Nanobody replacements at the surface of ArsD

A glycine in a short target loop, with no side chain to cover its backbone, lay where two of the nanobody's binding loops met the protein. The target was ArsD from Desulfocurvibacter africanus, the trans-acting repressor of the arsenical resistance operon, and the binder was a nanobody of 113 residues. Nothing here was made or assayed, and every structure and outcome was computed.

Target sequence: MPNVIIDLYIPHASCPCSPARNDPKADRFNTLLLDLKEQRPGLAYRVFALNTHFAMFKTNLQVAAVLRDEGHDALPLIFVEGELRFKGSYPVREELEAVLNERENTGRLGA

Starting nanobody: DVQLQASGGGSVQAGGSLRLSCVASQNISIFYGVGWYRQVPGSQRERVALILSEMIFYAGSVEGRFTISRDNAKNSIYLQMNNLKPEDSAVYYCRAPGDRSYWGQGTQVTVSS

In silico complex, binder last:
């Protein structure tokens, strides 16, 4: 069982059949996730694209509400352990690692 | 922000069962993820169970023994703990993402051998 789960919501899945249409920012972020997964064995991630997983965008009320209120420009949505941590742009490695390290190093529970 | 209050802890002998409850101040159906965590003083907190959208994840140490569930009508999340072991002794906390920086007081579970 993974120790940290990242759920990523994006507008369009990369297609090998048409690589020029793929978003290079999304591709760079996927490379970052692959690198992090190799370095952090407890890290898992899932990717949901609007064009291939549209049901996930409708049935998850938090996702549906963001898209209703802000439109598709709110994508990507990046959930870390169920919490929405990044919206509208992909974080750089340092930003994502800060969030991951926050979960590993903090024992803050209760007052 | 959502306020979550865990209850239902207590002392049991190994092999026993307990059911923890967590009551939310707001409608829990709007949250992408909800879960249970536990902590022994001086250690990092451990995720015990997580509902993430419609998928459920358990820590390996509790899989097959613990069951997370939710009841939207009661704004509640439950943790059924069966076949308890002394290493399950901890303070148990529930969480929804809108309250990530504050966990409130949890409920103590103590399992004696």
């Amino acid at each position: 069982m993974p120790n940290v789960i990242i759920d990523l919501y994006i507008p369009h899945a990369s297609c090998p059949c048409s690589p020029a249409r793929n978003d290079p920012k999304a591709d760079r972020f996927n490379t970052l996730l692959l690198d992090l997964k190799e370095q952090r064995p407890g890290l898992a991630y899932r990717v949901f694209a609007l064009n291939t997983h549209f049901a996930m965008f409708k049935t998850n009320l938090q996702v549906a509400a963001v898209l209703r209120d802000e439109g598709h420009d709110a994508l990507p949505l990046i959930f870390v352990e169920g919490e929405l941590r990044f919206k509208g742009s992909y974080p750089v490695r340092e930003e994502l690692e800060a969030v991951l390290n926050e979960r590993e190093n903090t024992g803050r529970l209760g007052a | 922000d959502v306020q979550l209050q865990a209850s239902g802890g207590g002392s049991v002998q190994a092999g026993g069962s307990l059911r923890l409850s967590c009551v939310a101040s707001q409608n829990i159906s709007i949250f992408y993820g909800v879960g249970w965590y536990r902590q022994v003083p001086g250690s990092q907190r451990e995720r015990v169970a997580l509902i993430l959208s419609e998928m459920i994840f358990y820590a390996g140490s509790v899989e097959g023994r613990f069951t997370i569930s939710r009841d939207n009508a009661k704004n509640s999340i439950y943790l059924q703990m069966n076949n308890l072991k002394p290493e399950d002794s901890a303070v148990y906390y529930c969480r929804a993402p809108g309250d990530r920086s504050y966990w409130g007081q949890g409920t103590q579970v103590t399992v004696s051998s």

Residues are numbered sequentially along each chain, without an antibody numbering scheme. All replacements were in the binder, mainly around its contact surface in the loops CDR1, CDR2 and CDR3. Each trial was compared with the working design, the best up to that point.

1. The first trial put leucine in place of Ser29, a CDR1 residue that only grazed the target's helical Leu61. This was predicted to weaken binding greatly, and the starting design was kept. The model could not place the variant with confidence. Pairing two leucines might seem favorable, but the loop may have needed a small or polar residue here to hold its shape.

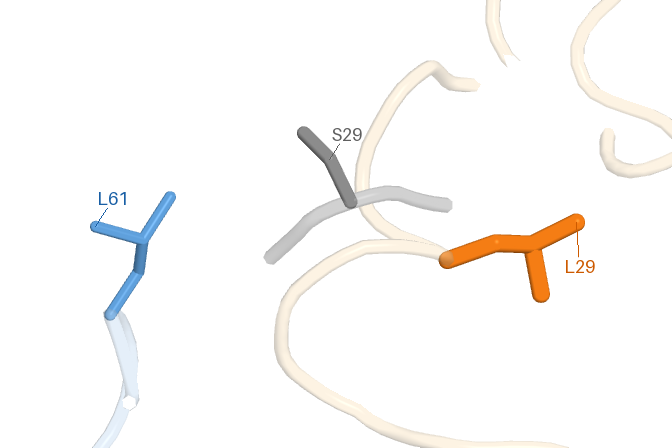
Leucine in place of Ser29 near target Leu61, laid onto the earlier pose, with the old side chain gray, the new one orange and target residues blue. The close-ups each come from a single predicted structure, whose polar contacts are dashed; the text follows the consensus of the predictions, so the two can differ.

2. Serine went in place of Phe31 in CDR1, whose only contact was a faint one with target Gln62. The variant was far less likely to bind, by the model, and was dropped. No reliable pose emerged. So slight a contact did not explain the result, though the ring may have supported the loop from within.

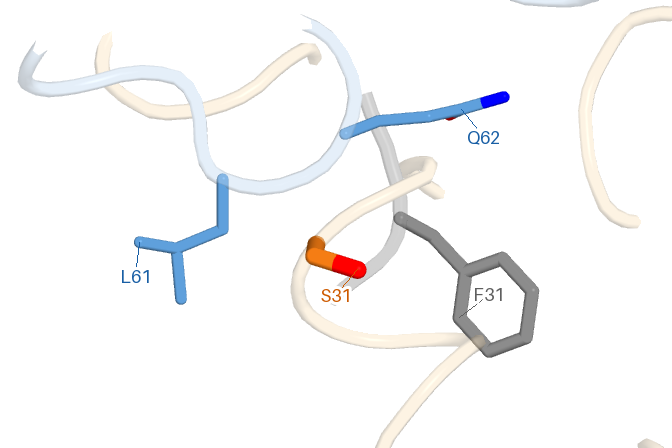
Serine in place of Phe31, overlaid on the earlier pose beside target Leu61 and Gln62.

3. This trial combined leucine in place of Ser29, glycine in place of Ser53, leucine in place of Met55 and serine in place of Pro97. Ser29 lay by target Leu61. In CDR2, Ser53 hydrogen-bonded to target Asn60 and Met55 rested against target Arg46, while Pro97 in CDR3 covered target Gly82 and Glu83. The predicted effect was strongly negative, and the set was discarded. The binding position became uncertain. Leu29 had done as much alone, so the other replacements could not be judged.

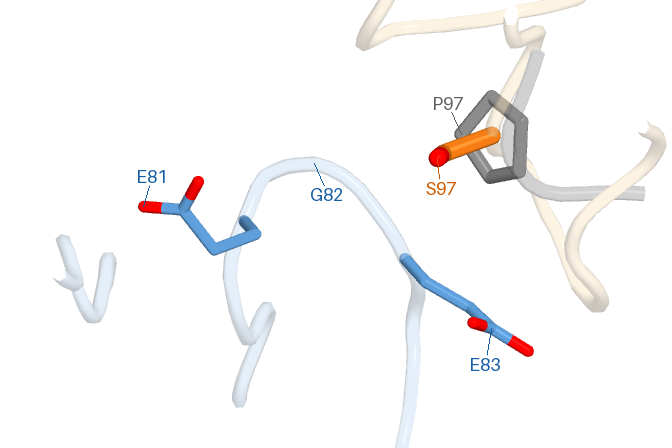
Serine in place of Pro97, superimposed on the earlier pose with target Glu81, Gly82 and Glu83.

4. Tyrosine was tried in place of Gly33, a CDR1 residue in light contact with target Gly82. Predicted binding weakened sharply, and the glycine stayed. The model found no convincing arrangement for the pair. There may have been little room for a side chain, or the loop may have relied on backbone angles that glycine adopts most easily.

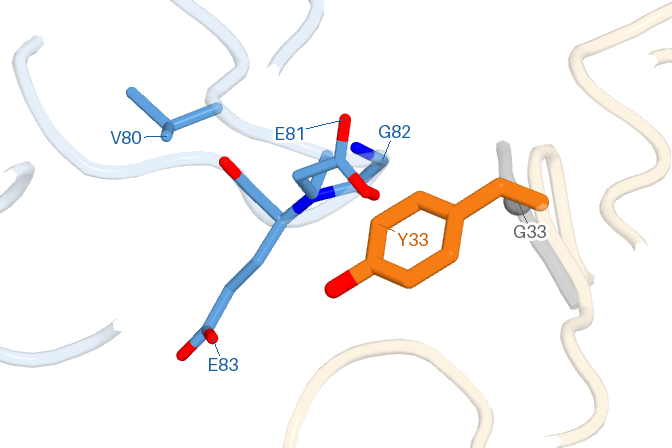
Tyrosine in place of Gly33, laid onto the earlier pose next to target Val80 through Glu83.

5. Histidine was put in place of Pro97, which lay against target Gly82 and Glu83. By the model, this nanobody was much less likely to bind, and it was set aside. It had no dependable pose. A bulky, polar ring probably fitted poorly where CDR3 came so close to the target's backbone.

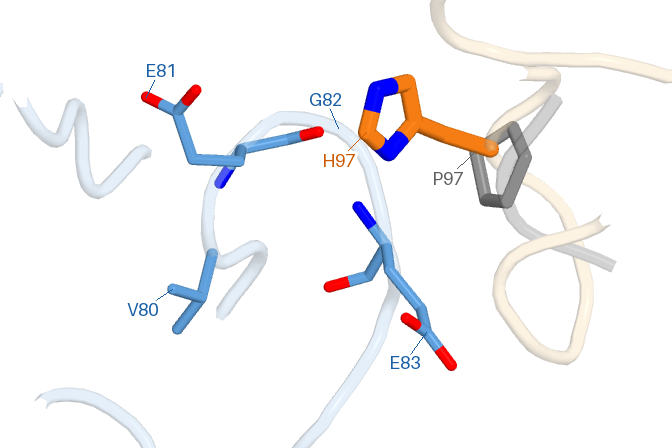
Histidine in place of Pro97, overlaid on the earlier pose with target Val80 through Glu83.

6. Alanine was put in place of Pro97, again at the contact with target Gly82 and Glu83. The replacement was predicted to strengthen binding, and the variant became the working design. Ala97 still sat against Gly82, though no longer against Glu83. With no new contact of its own to explain the gain, a plausible reading was that a methyl group fitted the tight space while freeing the backbone from proline's ring.

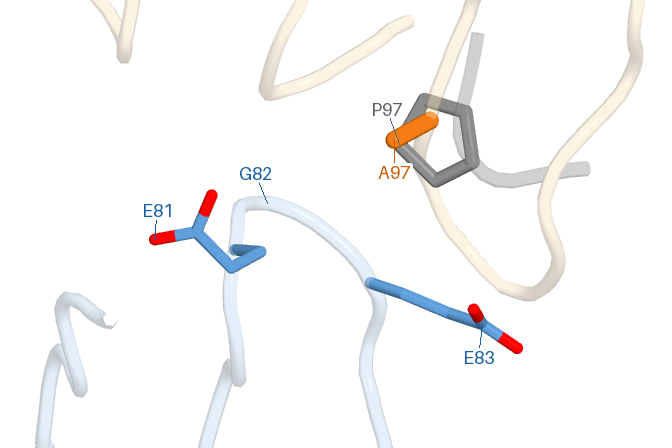
Alanine in place of Pro97, with target Glu81, Gly82 and Glu83.

7. Leucine in place of Ser29 was tried on the design carrying Ala97, where the serine still brushed target Leu61. The predicted effect was large and negative, so Ser29 remained. Again the complex could not be modelled confidently, which suggested that the change in CDR3 had not eased the difficulty in CDR1.

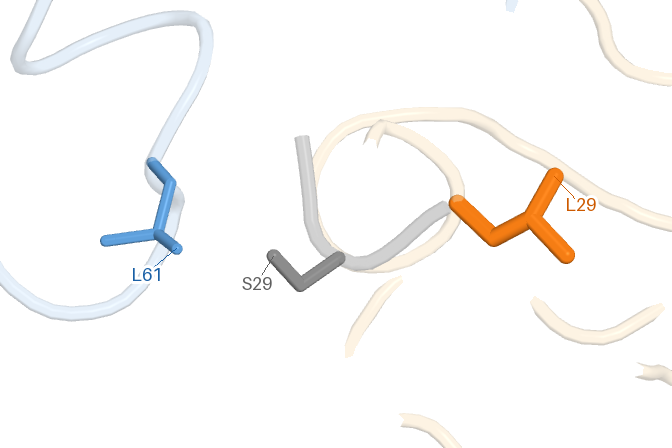
Leucine in place of Ser29, superimposed on the earlier pose near target Leu61.

8. Histidine went in place of Ser53 in CDR2, which in the working design just reached the target's helical Met56. This was predicted to weaken binding severely and was not kept. The variant lacked a trustworthy pose. Serine can offer a hydrogen bond in very little space, and the larger ring may have crowded the target around Met56 and Asn60.

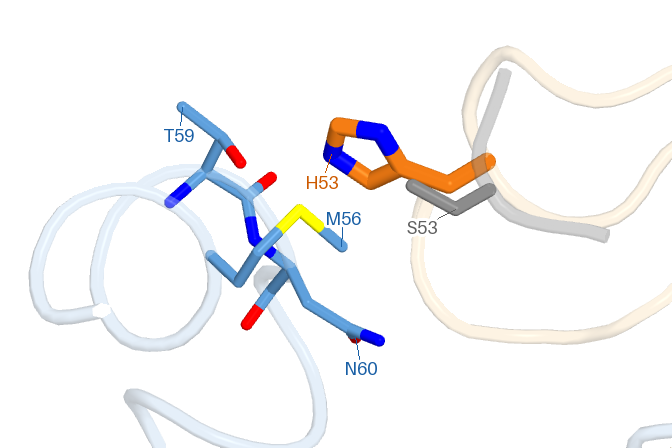
Histidine in place of Ser53, laid onto the earlier pose with target Met56, Thr59 and Asn60.

9. The replacements were leucine in place of Ser29, serine in place of Tyr32, lysine in place of Leu52 and serine in place of Asp99. Tyr32, in CDR1, hydrogen-bonded to target Asp7 and Tyr9 and also lay against Asn60, Phe79 and Gly82. Leu52, in CDR2, met target Ile5. Ser29 grazed target Leu61, and Asp99 in CDR3 skimmed target Gln62, Glu83 and Leu84. The model made binding far less likely, and the working design stood. No clear pose remained. Removing the tyrosine ring and putting a charge beside Ile5 both looked costly, but Leu29 alone could have accounted for the result.

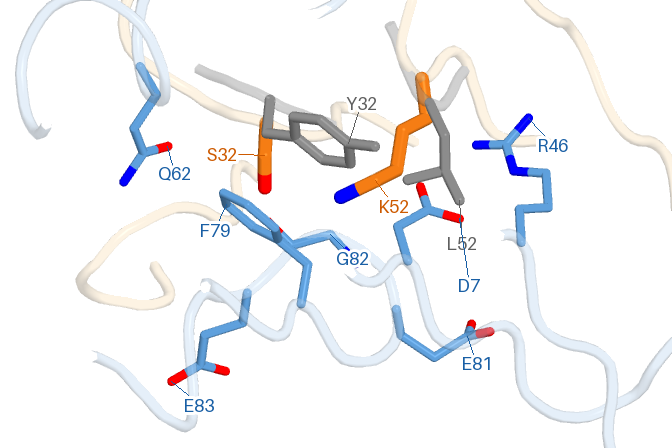
Serine in place of Tyr32 and lysine in place of Leu52, overlaid on the earlier pose with target residues including Asp7, Arg46, Phe79 and Gly82.

10. This variant had isoleucine in place of Ser29, alanine in place of Gly33, phenylalanine in place of Met55 and aspartate in place of Gly98. The first two old residues lightly touched target Leu61 and Gly82, respectively. Met55 leaned on target Arg46, and Gly98 in CDR3 formed a backbone-to-backbone hydrogen bond with target Leu84. Together they were predicted to weaken binding greatly, and none was retained. The pose was unresolved. Added bulk at binder positions 29 and 33 was a reasonable suspect, though no cause was isolated.

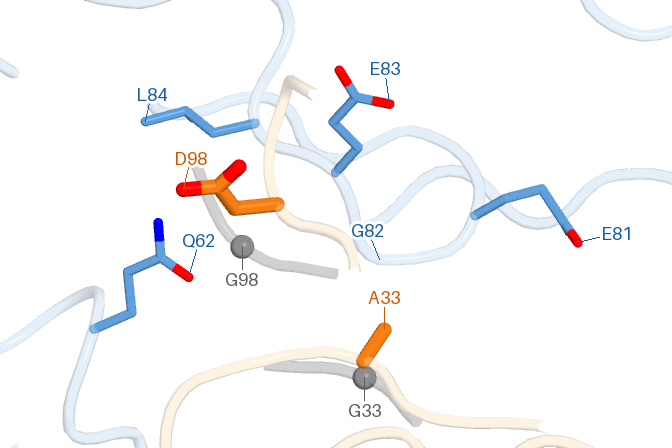
Aspartate in place of Gly98 and alanine in place of Gly33, superimposed on the earlier pose with target Gln62 and Glu81 through Leu84.

11. Histidine in place of Tyr32 came with tyrosine in place of Arg95 and asparagines in place of Gly98 and Arg100. Tyr32 bonded to target Asp7 and Tyr9, and Gly98 to the backbone of target Leu84. Also in CDR3, Arg95 bonded to the backbone of target Glu81 while lying near the like-charged target Arg103, and Arg100 brushed target Glu83. The predicted effect was heavily negative, and the variant was dropped. It could not be placed reliably. Histidine may have lacked tyrosine's reach, and losing two arginines beside an acidic patch may have added to the cost.

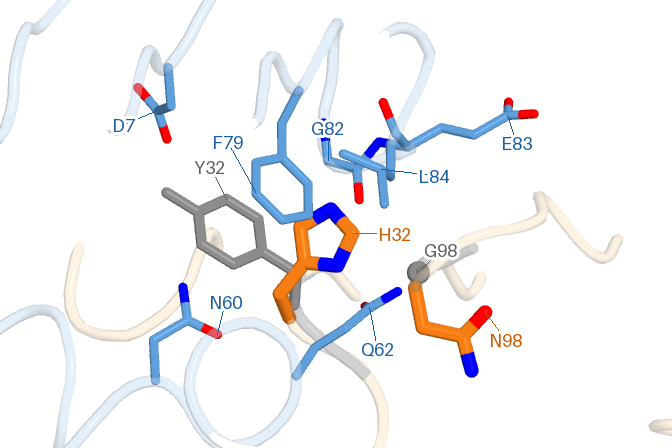
Histidine in place of Tyr32 and asparagine in place of Gly98, laid onto the earlier pose with target residues including Asp7, Phe79 and Leu84.

12. Threonine was put in place of Gly33, at its slight contact with target Gly82. Binding became much less likely, by the model, so the glycine was kept. No confident placement was found. Since a modest side chain had fared as poorly as tyrosine, the position seemed to need glycine's minimal size or its backbone freedom.

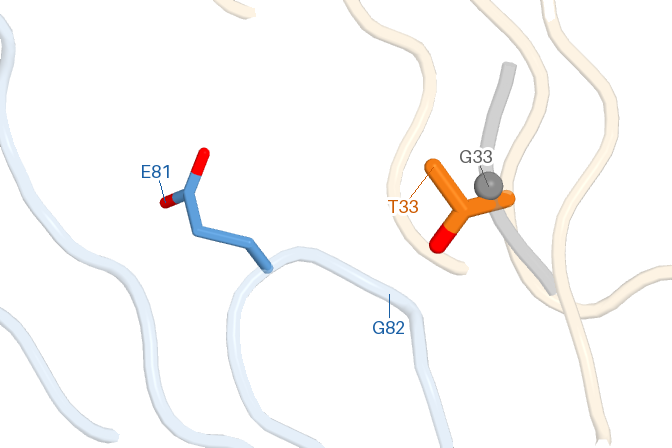
Threonine in place of Gly33, with target Glu81 and Gly82.

13. Threonine in place of Gly33 was joined by histidine in place of Ala97, tryptophan in place of Gly98 and valine in place of Asp99. Gly33 and Ala97 both met target Gly82, Gly98 bonded to target Leu84, and Asp99 lay loosely by target Gln62, Glu83 and Leu84. The combination was predicted to weaken binding drastically and went no further. Its pose was uncertain. Thr33 and His97 had each been damaging alone, so little could be learned about the other two.

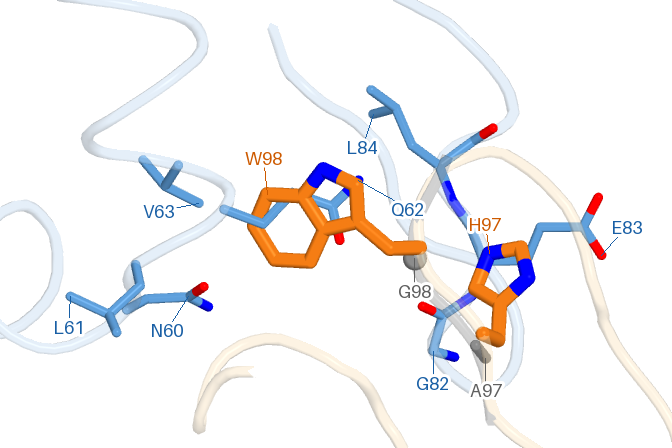
Tryptophan in place of Gly98 and histidine in place of Ala97, overlaid on the earlier pose with target Asn60 through Val63 and Gly82 through Leu84.

14. Methionine went in place of Ser29, at the edge of target Leu61. A large negative effect was predicted, and the serine stayed. The model again settled on no firm pose. A flexible, unbranched side chain had done no better than leucine, which pointed to size or the lost hydroxyl as the difficulty.

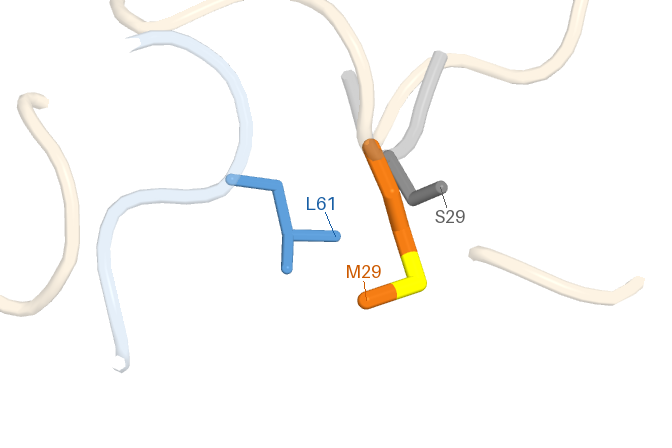
Methionine in place of Ser29, superimposed on the earlier pose beside target Leu61.

15. The trial put aspartate in place of Ser53, proline in place of Ala97, serine in place of Gly98 and glutamate in place of Asp99. The old residues respectively grazed target Met56, covered Gly82, bonded to Leu84 and skirted Gln62, Glu83 and Leu84. This variant was far less likely to bind, by the model, and was not adopted. No dependable complex resulted. Restoring proline presumably undid the earlier gain, but the starting design had tolerated it, so the other replacements probably contributed.

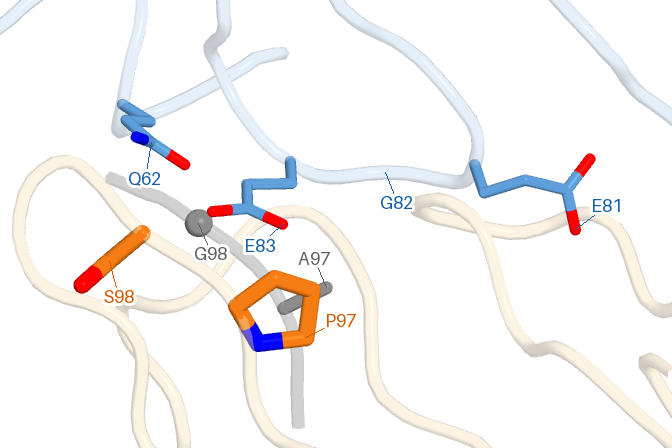
Proline in place of Ala97 and serine in place of Gly98, with target Gln62 and Glu81 through Glu83.

16. Arginine in place of Ile30 and methionine in place of Val34, both in CDR1, accompanied aspartate in place of Gly98 and serine in place of Asp99. Ile30 brushed target Gln62, and Val34 had no lasting target contact. Gly98 bonded to target Leu84, with Asp99 loosely alongside. The predicted effect was strongly negative, leaving the working design unchanged. The binding position was left in doubt. Asp98 may have brought negative charge too near target Glu83, or Met34 may have disturbed the nanobody's own packing, but neither was tried alone.

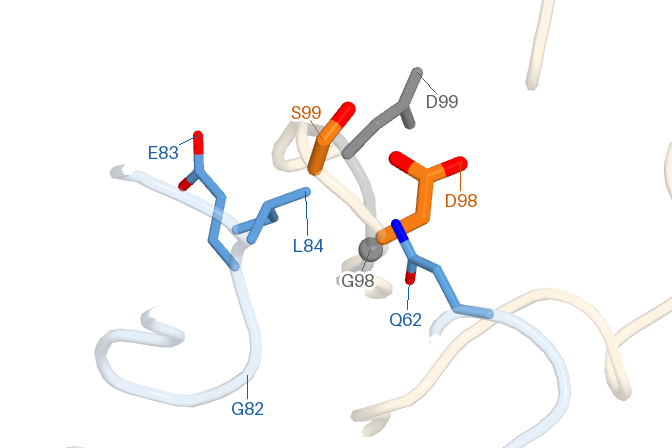
Serine in place of Asp99 and aspartate in place of Gly98, laid onto the earlier pose with target Gln62 and Gly82 through Leu84.

17. This variant had tyrosine in place of Ile30, tryptophan in place of Met55, asparagine in place of Gly98 and arginine in place of Asp99. Ile30 brushed target Gln62, Met55 leaned on target Arg46, Gly98 bonded to target Leu84, and Asp99 skimmed target Gln62, Glu83 and Leu84. The set was predicted to strengthen binding, and all four entered the working design. Tyr30 now lay against target Leu61, and Trp55 spread across target Arg46, Phe48 and Met56. Asn98 kept the backbone bond to Leu84. Arg99 formed a salt bridge with the target's helical Glu70, although it also approached the positive Lys87. Broader aromatic packing and the new charge pair probably helped, but no single replacement could be credited. Asn98 had also appeared in trial 11, so it evidently did not rule out a good fit by itself.

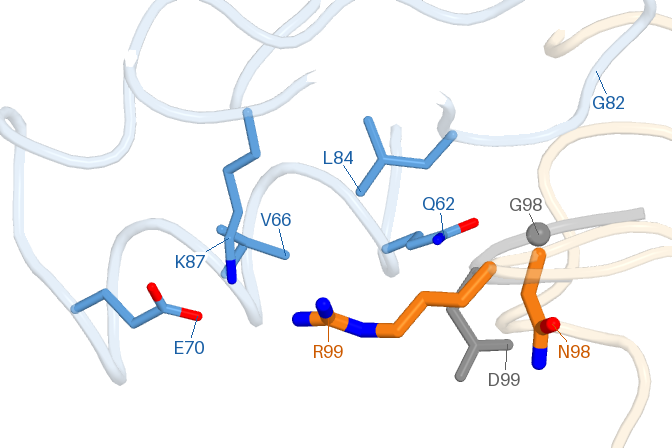
Asparagine in place of Gly98 and arginine in place of Asp99, with target residues including Glu70, Leu84 and Lys87.

18. Asparagine went in place of Phe57, a CDR2 residue resting on target Met1 and Ile5. Predicted binding was about unchanged, and the phenylalanine was retained. Asn57 kept the Ile5 contact but lost Met1, while the binder's Leu50 gained a contact with target Glu81. Either these shifts offset each other, or the contact with the target's first residue mattered little.

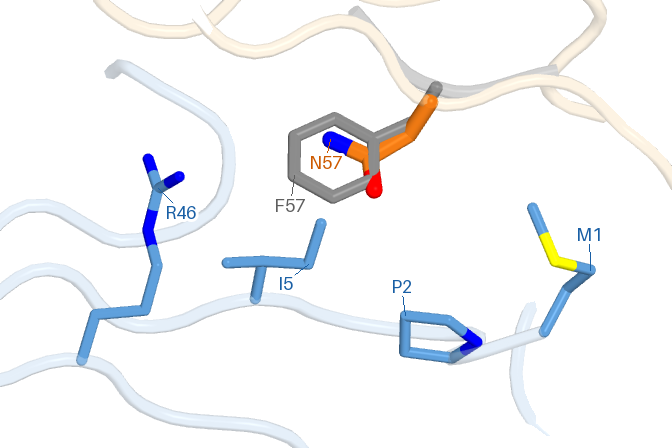
Asparagine in place of Phe57, with target Met1, Pro2, Ile5 and Arg46.

The best design overall came from trial 17 and carried Tyr30, Trp55, Ala97, Asn98 and Arg99. It was far more likely to bind than the starting nanobody, by the model, although its interface was predicted with only moderate confidence.

Final nanobody: DVQLQASGGGSVQAGGSLRLSCVASQNISYFYGVGWYRQVPGSQRERVALILSEWIFYAGSVEGRFTISRDNAKNSIYLQMNNLKPEDSAVYYCRAANRRSYWGQGTQVTVSS

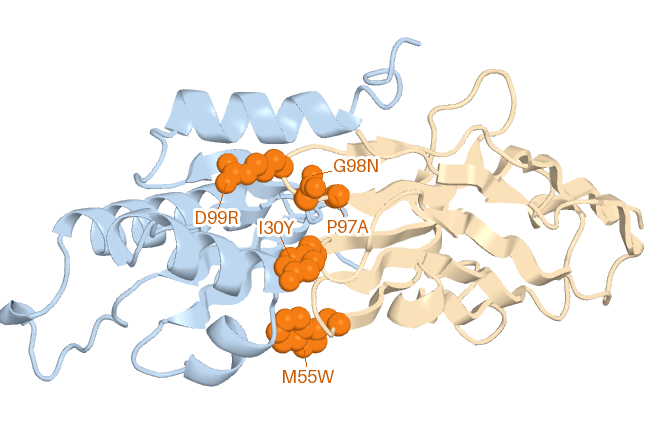
The whole final complex, with the target pale blue, the binder pale orange and the side chains that differ from the start as orange spheres.

Against this target, the predictions favored an interface built around the binder's Tyr32, which hydrogen-bonded to target Asp7 and Tyr9 and covered Phe79 and Gly82. Its importance was inferred from these contacts, since it was never replaced alone. Beside target Gly82 they favored very small binder residues, glycine at 33 and alanine at 97. They also favored keeping the binder's Phe31 and the serines at 29 and 53, the latter bonded to target Asn60 in the final model.

Larger side chains were favored farther out, though only as a group: tyrosine at binder position 30 against target Leu61, tryptophan at 55 over target Arg46, Phe48 and Met56, and arginine at 99 paired with target Glu70, alongside Asn98 and its backbone bond to target Leu84. The binder's Arg47, Arg95 and Ser101 supplied polar partners for target Glu81 and Glu83. Its Leu52 and Phe57 covered target Ile5, with position 57 also accepting asparagine.

The predictions argued against long hydrophobic side chains at binder position 29, added bulk at 33, histidine at 53 or 97, and serine at 31. Several of these positions hardly touched the target, so a faint contact was no assurance that a residue could be freely replaced.